Biochemist: The target is Ras-like protein family member 10B from Thoracicalcarea, with this sequence: MEVIRVVVIGAPQVGKSTLVKQFVQSAAPGRPACSLSDGCPRHTYFPAVLLNSRLFAFRLHDVSGVRRFPAGADQEWSQCRALGLRSAAAYLLVFDLTCADSFRYIRAIREQMLESRDMQRVPVIVVGNKRDRVAARDTRDCRDFSATVRKQWKWPYVECSAKFNYRVLQVFRELTMALDALRQEELAPATETSAAAARSAADGGLCGHCAIQ

The starting design is a 75-residue minibinder: MSAAERLRQRIRRTLEEVGRALAADPEGPPSDEELDRLIASLASIFGVRDERVIRAMKELMRELIAKYQRELAAQ

In silico complex, binder last:
Amino acid sequence: MEVIRVVVIGAPQVGKSTLVKQFVQSAAPGRPACSLSDGCPRHTYFPAVLLNSRLFAFRLHDVSGVRRFPAGADQEWSQCRALGLRSAAAYLLVFDLTCADSFRYIRAIREQMLESRDMQRVPVIVVGNKRDRVAARDTRDCRDFSATVRKQWKWPYVECSAKFNYRVLQVFRELTMALDALRQEELAPATETSAAAARSAADGGLCGHCAIQ
Amino acid sequence: MSAAERLRQRIRRTLEEVGRALAADPEGPPSDEELDRLIASLASIFGVRDERVIRAMKELMRELIAKYQRELAAQ
């Protein structure tokens, strides 16, 4: 069993806090999902949950008002809201399926993350929230978002409705699957890790796909 | 060994594993409130409903974190 620190990022009003609270309430039924204050503009939750017959403890940080992903540790220390953003074991990037601006927001965060740290061993789950508000005939944007995340970014993607607790657990299942895949790579391929480093040095430039591998 | 004894052993083993991870966490040990949320989740998983047992689990976790922190500092 590991303690996994997860940072949740998204534009205002995408339902980020509702998503986290729904998951936490599922993990501890009969107790209210209350955030924990540490004097910073973040809310911390610490659910333990059984997923795929395995016990996980998630240290979840719901961070408000992230305008930019911090470029270095100096910016992280000078920006209380950004505290701990660069050192997470995983990220949830949350947007509103009915608000294209909220998708552009997480795209900018992704670009800054890839410029700012090695994301090769750091899973990112992209979450399209408020699926309940998408009319059946208005699904083109949902398909475009899905294609961008799954095919271009090569990141796991889940659509959910946090308000109605629809597919909220699936977000965390995708996270555990991504963590397990990385663990299996670490156990098996020491020589492949050396070869990957050599190829990265030879290329001189990277796209998000290369950084993930 | 009885079913109740097996359950207590699994709970203790789980608390020891979590306590080691928390003692080594670079963000520092959990606050009292963080412990309350974590212990409530663990109690739910193990089917523990007695509030006295839940409080004992929290106190044991606090003791384990402190023990493992001392062990790490002595290395």
């Amino acid at each position: 069993m590991e303690v996994i620190r997860v940072v949740v990022i998204g534009a205002p009003q995408v339902g980020k806090s509702t998503l986290v609270k729904q998951f936490v309430q599922s993990a501890a039924p009969g107790r209210p999902a209350c955030s924990l204050s540490d004097g910073c503009p973040r809310h911390t939750y610490f659910p333990a949950v059984l997923l795929n017959s395995r016990l996980f403890a998630f240290r979840l940080h719901d961070v408000s008002g992230v305008r930019r992903f911090p470029a270095g540790a100096d910016q992280e220390w000078s920006q209380c809201r950004a505290l701990g953003l660069r050192s997470a074991a995983a990220y949830l990037l949350v947007f509103d399926l009915t608000c294209a601006d909220s998708f552009r927001y997480i795209r900018a965060i992704r670009e800054q993350m890839l410029e700012s740290r090695d994301m090769q061993r750091v899973p990112v789950i992209v979450v399209g929230n408020k699926r309940d508000r998408v009319a059946a005939r208005d699904t083109r944007d949902c398909r475009d978002f899905s294609a961008t995340v799954r095919k271009q970014w090569k990141w796991p993607y889940v659509e959910c409705s946090a308000k109605f607790n629809y597919r909220v657990l699936q977000v965390f299942r995708e996270l555990t699957m991504a963590l397990d895949a990385l663990r299996q790579e670490e156990l098996a391929p020491a020589t492949e890790t050396s070869a990957a480093a050599a190829r990265s040095a030879a290329d001189g430039g990277l796209c998000g796909h290369c950084a993930i591998q | 060994m009885s079913a109740a004894e097996r359950l207590r052993q699994r709970i203790r083993r789980t608390l020891e594993e979590v306590g080691r991870a928390l003692a080594a966490d670079p963000e520092g040990p959990p606050s009292d409130e963080e412990l309350d949320r974590l212990i409530a989740s663990l109690a739910s998983i193990f089917g523990v409903r007695d509030e006295r047992v839940i409080r004992a689990m929290k106190e044991l976790m606090r003791e384990l974190i402190a023990k493992y922190q001392r062990e790490l500092a002595a290395q």

Where does it sit?

Structural biologist: Against the target strands carrying Arg5, Thr44, Ala48, Leu55 and Arg59, along with Ala27 in a helix and loop residues such as Met1, Pro29 and Phe46. All the structures and binding changes here are computed, not measured.

Biochemist: What does Leu22Ile + Ser44Tyr do in the first round?

Structural biologist: Leu22, in binder helix 1, rests against target Val3 and Phe46, while Ser44, in helix 2, grazes target Ala27 and Pro29. The pair is predicted to be highly advantageous and becomes the working design. Ile22 keeps Phe46, and Tyr44 lies against target Pro29 and His209. The ring probably covers surface that serine cannot, though either mutation could contribute.

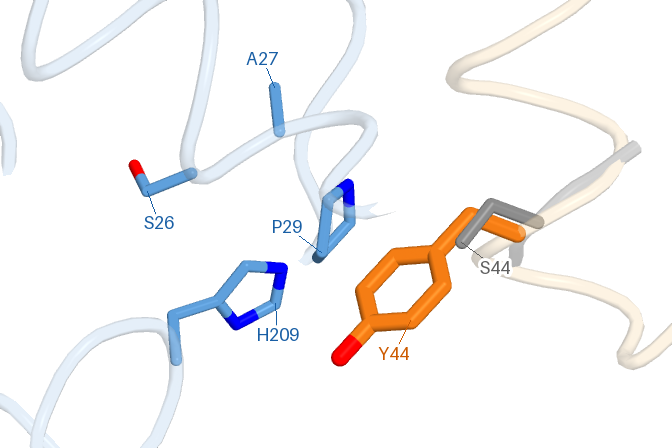
Ser44Tyr near target Pro29 and His209, with the old side chain gray, the new one orange and target residues blue. Throughout, dashed lines are the polar contacts of just the one model drawn; the text counts only contacts that most of the models share.

Biochemist: And Arg37Phe + Ser41Phe?

Structural biologist: Both sit in helix 2. Arg37 touches target Val24 and hydrogen-bonds to the Arg31 and Pro32 backbone; Ser41 nestles against target Ala27 and Ala48, bonding to the latter's backbone. The change is predicted to be severely damaging. No reliable pose emerges, but phenylalanine side chains cannot supply those hydrogen bonds.

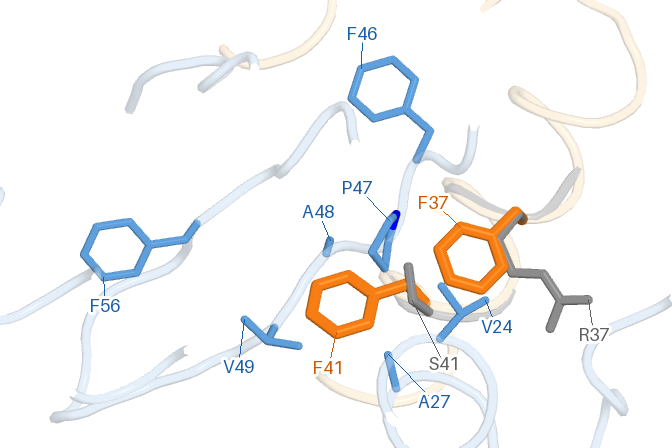
Arg37Phe + Ser41Phe overlaid on the earlier pose, near target Val24 and Ala48.

Biochemist: What about Leu38Ile + Tyr44Pro?

Structural biologist: Leu38, in helix 2, meets target Phe46 through packing and a backbone hydrogen bond, while Tyr44 covers target Pro29 and His209. This is predicted to be very damaging, leaving the binder's placement uncertain. Proline may disrupt the helix, though isoleucine could also fit poorly.

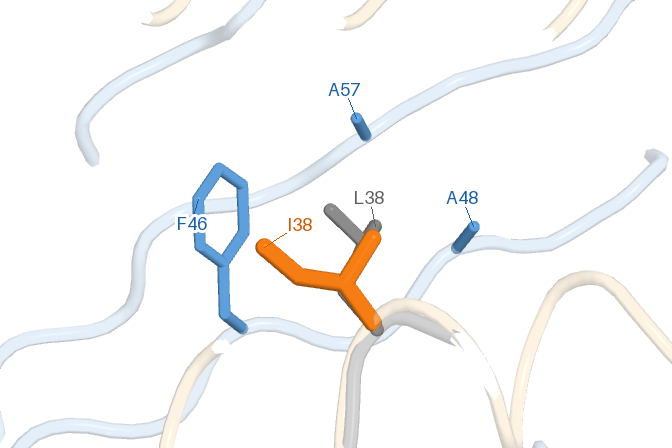
Leu38Ile overlaid on the earlier pose, near target Phe46, Ala48 and Ala57.

Biochemist: How does Tyr44Met fare?

Structural biologist: Giving up the ring against target Pro29 and His209 is predicted to be strongly damaging. Methionine still reaches Pro29 and adds target Ala211, but a flexible chain presumably matches proline's surface less well than a flat ring.

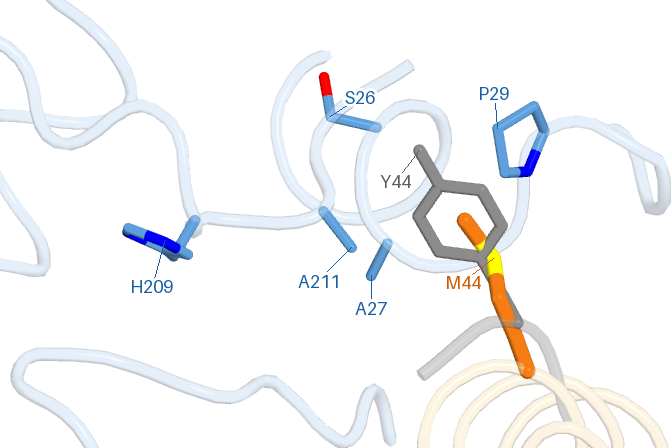
Tyr44Met beside target Pro29, His209 and Ala211.

Biochemist: What happens with Val18Leu?

Structural biologist: Val18, in helix 1, touches target Met1. Leucine is predicted to be advantageous and joins the working design. It also touches Met1, while binder Ala21 loses target Val3. The longer side chain may fill the space better, but the contacts alone don't explain the gain.

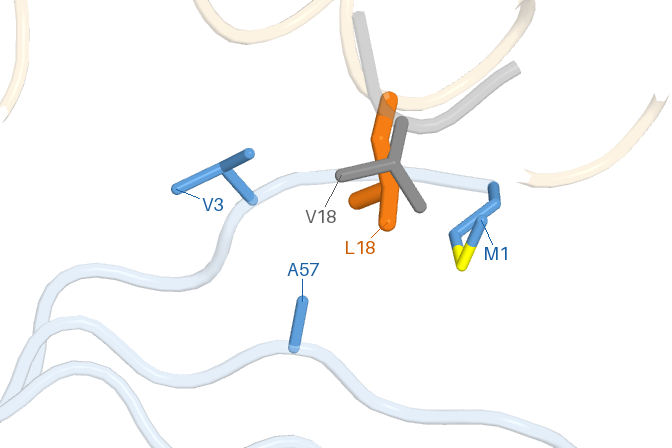
Val18Leu with target Met1, Val3 and Ala57.

Biochemist: And Glu34Tyr + Ser41Val?

Structural biologist: Glu34, in helix 2, lies against target Thr44 and Phe46 and forms a salt bridge with Arg59; Ser41 bonds to target Ala48. Replacing both is predicted to be highly damaging. Without a dependable pose, I can only suspect the loss of the charge and the hydroxyl.

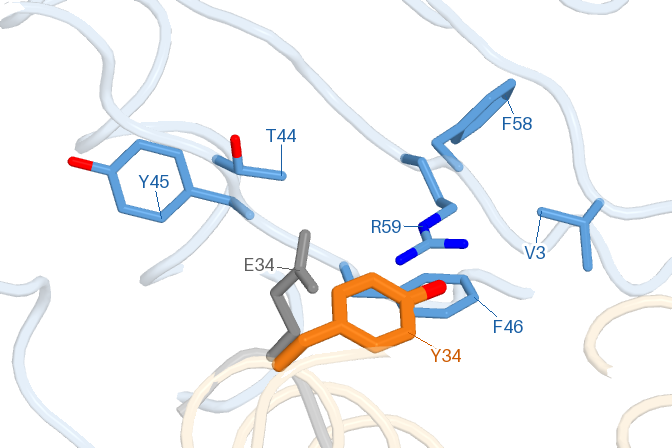
Glu34Tyr superimposed on the earlier pose, near target Thr44, Phe46 and Arg59.

Biochemist: What of Arg37Phe + Ser41Val?

Structural biologist: Arg37 now touches target Val24 and Ala33, and both binder residues retain their hydrogen bonds to the target backbone. The pair is predicted to be severely damaging, with no convincing placement. Valine is much smaller than the earlier phenylalanine, so lost hydrogen bonding may matter alongside bulk.

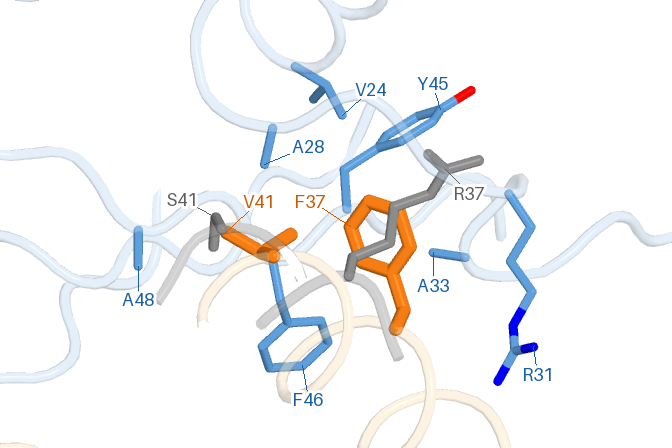
Arg37Phe + Ser41Val among target Val24, Arg31, Ala33 and Ala48.

Biochemist: How about Pro29Tyr + Leu42Val?

Structural biologist: The binder's own Pro29, in a loop, brushes target Arg59, and Leu42, in helix 2, contacts target Ala48 and Leu55. This round is predicted to be very damaging, and the pose is uncertain. Valine might leave a hydrophobic gap, or losing proline might loosen the loop.

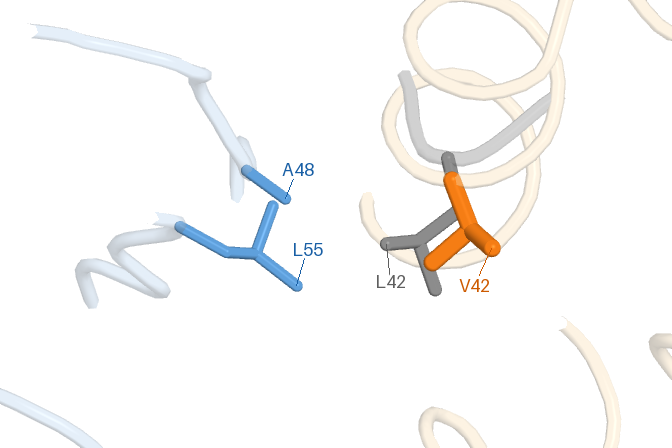
Leu42Val superimposed on the earlier pose, beside target Ala48 and Leu55.

Biochemist: What does Ala4Glu + Arg37Gln do?

Structural biologist: Ala4, in helix 1, has no lasting target contact; Arg37 bonds to the backbone of target Arg31 and Pro32. The combination is predicted to be advantageous, and both enter the working design. Gln37 lies against target Tyr45 and hydrogen-bonds to the Phe46 backbone, while Glu4 finds no steady partner. The amide plausibly suits that backbone, although its effect isn't isolated.

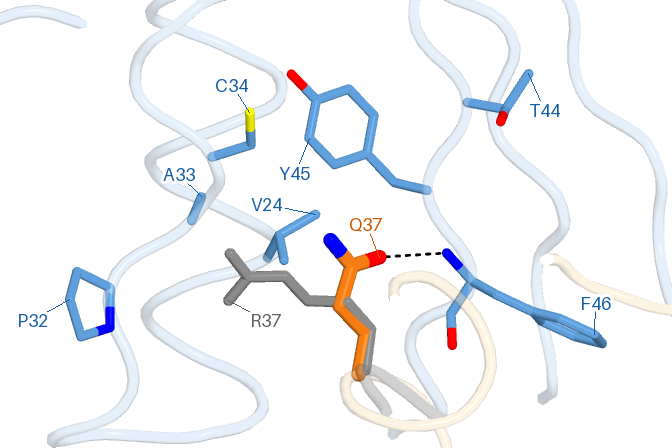
Arg37Gln near target Pro32, Tyr45 and Phe46.

Biochemist: And Gln9Arg + Arg62Gln?

Structural biologist: These sit in helices 1 and 3, neither in steady contact with the target. The mutations are predicted to be tolerated, with essentially no change, probably because the new residues also stay off the interface. They aren't carried forward.

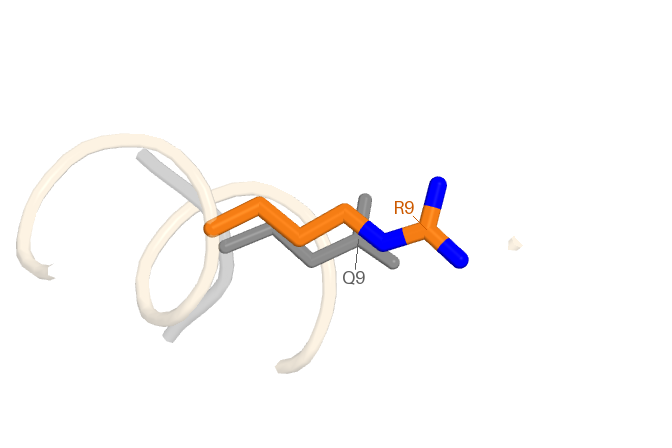
Gln9Arg, with no target residue close enough to draw.

Biochemist: What comes of Asp25Thr + Leu38Phe?

Structural biologist: Asp25, in the binder's loop, pairs with target Arg59, and Leu38 rests on target Phe46. This is predicted to be damaging. Thr25 touches target Val3, and Phe38 keeps Phe46 while adding target Ala48 and Ala57. However, the salt bridges from binder Asp25 and Glu27 to Arg59 disappear, which may outweigh the added packing.

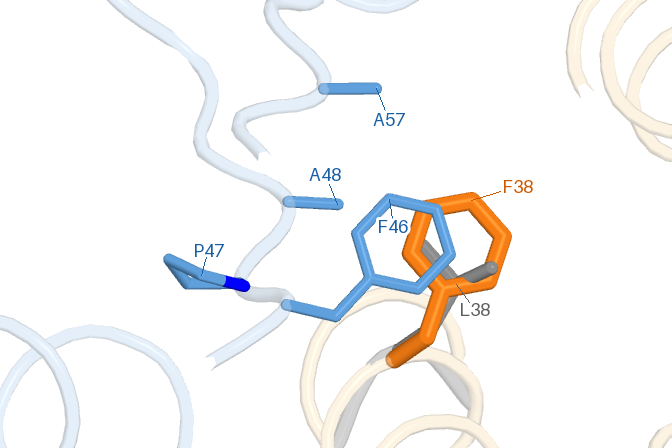
Leu38Phe near target Phe46, Ala48 and Ala57, with the old binder laid onto the new pose.

Biochemist: How does Glu27Tyr + Glu34Tyr compare?

Structural biologist: Glu27, in the loop, forms salt bridges with target Arg5 and Arg59 and a hydrogen bond with His61; Glu34 engages target Thr44, Phe46 and Arg59. Exchanging both is predicted to be strongly damaging. Tyr27 reaches target Arg5, Leu83, Gly84 and Ser87, and Tyr34 meets target Ser35, Thr44 and Tyr45. Neutral rings apparently cannot replace acids beside those arginines.

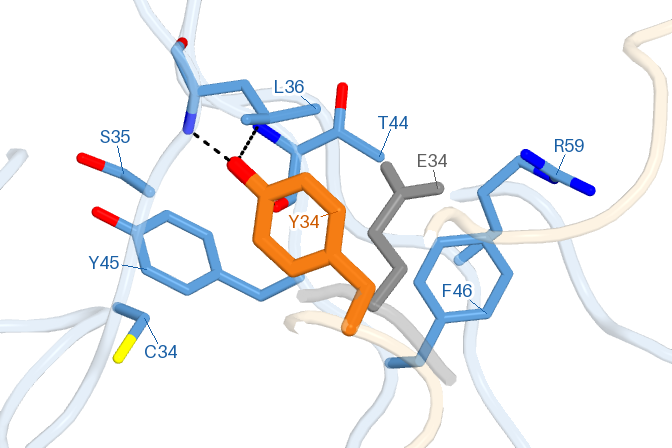
Glu34Tyr with target Ser35, Thr44, Tyr45 and Arg59.

Biochemist: And Asp25Val + Ser41Val?

Structural biologist: Asp25 offers its charge to target Arg59, and Ser41 its hydroxyl to target Ala48. The substitutions are predicted to be highly damaging. No trustworthy pose shows why, though valine can reproduce neither polar interaction.

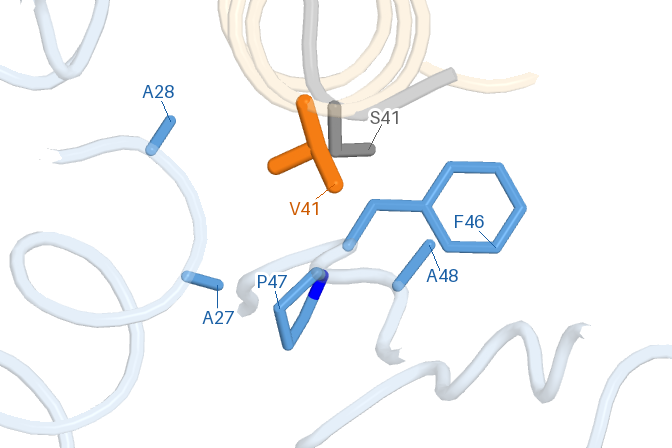
Ser41Val beside target Ala27, Pro47 and Ala48.

Biochemist: What about Ser41Met + Ile45Ser?

Structural biologist: Ser41 sits against target Ala27 and Ala48, and Ile45, a helical turn along, covers target Ala48, Val49 and Leu50. Together the mutations are predicted to be severely damaging. Met41 touches target Ala27 and Pro47 without the hydrogen bond, Ser45 merely skims Leu50, and binder Leu42 loses Ala48. Both polar anchoring and hydrophobic cover seem to suffer.

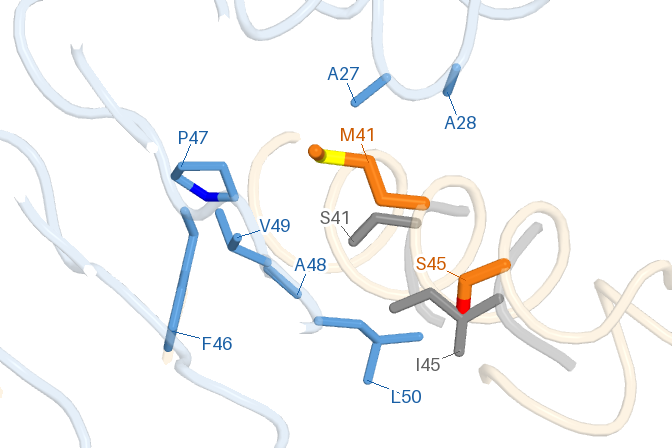
Ser41Met + Ile45Ser near target Ala27, Pro47, Ala48 and Leu50.

Biochemist: What happens with Gly28Asp + Ser41Met?

Structural biologist: Gly28, in the loop, bonds through its backbone to target Arg59, while Ser41 bonds to target Ala48. This pairing is predicted to be very damaging. Asp28 keeps its backbone bond and gains salt bridges to target Arg5 and Arg59, but binder Asp25 loses its bridge to Arg59 and Glu27 its bridge to Arg5. The new acid may simply displace its neighbours, while Met41 again lacks serine's bond.

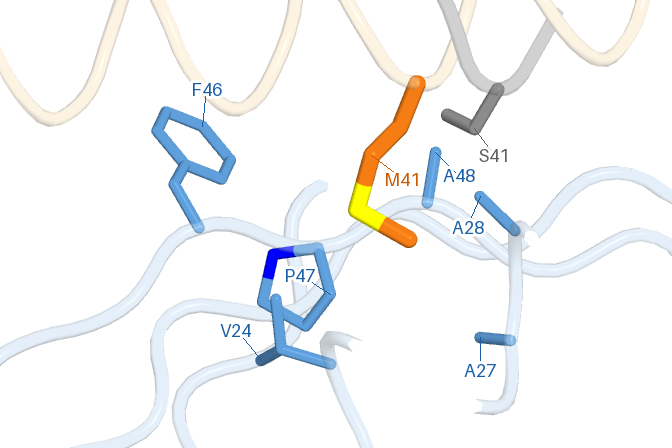
Ser41Met among target Ala27, Pro47 and Ala48.

Biochemist: And Glu51Asp?

Structural biologist: Glu51, in helix 3, forms a salt bridge with target Arg31. Shortening it is predicted to be tolerated, with no clear change, so the working design keeps glutamate. Asp51 has no persistent target contact, suggesting that this bridge contributes little.

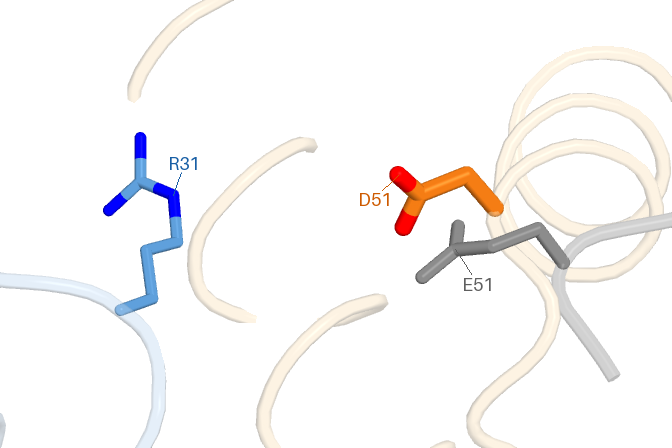
Glu51Asp beside target Arg31.

Biochemist: How does Thr14Val + Ser41Met fare?

Structural biologist: Thr14, in helix 1, lightly brushes target Met1 and Leu55, and Ser41 holds the target's Ala48 backbone. The result is predicted to be strongly damaging. Val14 grazes Leu55, and Met41 contacts target Phe23, Ala27, Pro47 and Ala48, but the hydrogen bond goes and binder Leu42 loses Ala48. Methionine is the likelier cause, given the other rounds containing it.

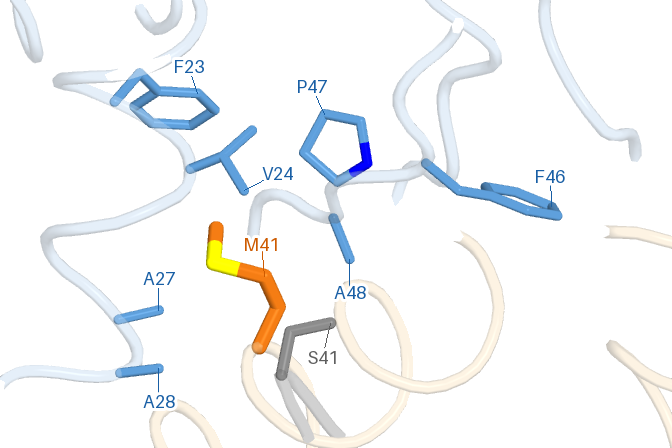
Ser41Met with target Phe23, Ala27, Pro47 and Ala48.

Biochemist: Which design ranks highest overall?

Structural biologist: The one carrying Ala4Glu + Val18Leu + Leu22Ile + Arg37Gln + Ser44Tyr. That set is predicted to be highly advantageous relative to the start, with a confidently modelled interface. Its sequence is: MSAEERLRQRIRRTLEELGRAIAADPEGPPSDEELDQLIASLAYIFGVRDERVIRAMKELMRELIAKYQRELAAQ

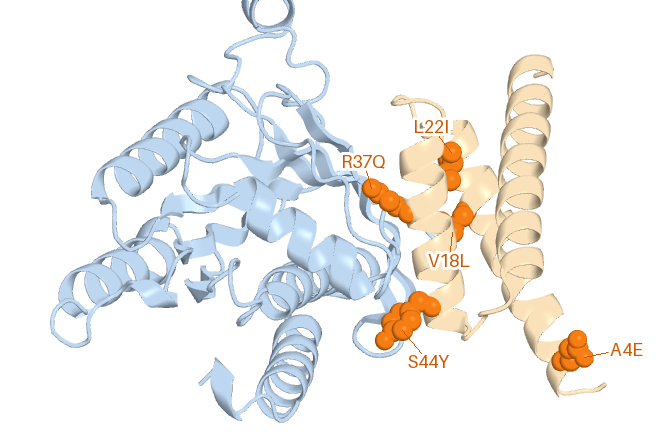
The whole final complex, with the target pale blue, the binder pale orange and side chains that differ from the start as orange spheres.

Biochemist: So what does this target want from a binder?

Structural biologist: The predictions favor a helix laid along target residues 44 to 50, combining hydrogen bonds with hydrophobic packing. On the binder, that means glutamine at 37 and a small serine at 41 bonding to the target backbone, aliphatic side chains at 38, 42 and 45, and tyrosine at 44 against target Pro29. From helix 1, Leu18 is preferred over valine beside target Met1, and Ile22 meets target Phe46. Acids at binder positions 25, 27 and 34 complement the target's basic patch around Arg5 and Arg59.

The predictions disfavor trading those acids for neutral residues, replacing Tyr44 with methionine or proline, shrinking Leu42 or Ile45, and putting hydrophobic residues at 37 or 41. Most of that evidence comes from paired mutations, so individual blame is an inference, even for Ser41, whose every replacement comes with much weaker predicted binding. Across those pairs, extra packing does not appear to repay the loss of the central salt bridges and hydrogen bonds.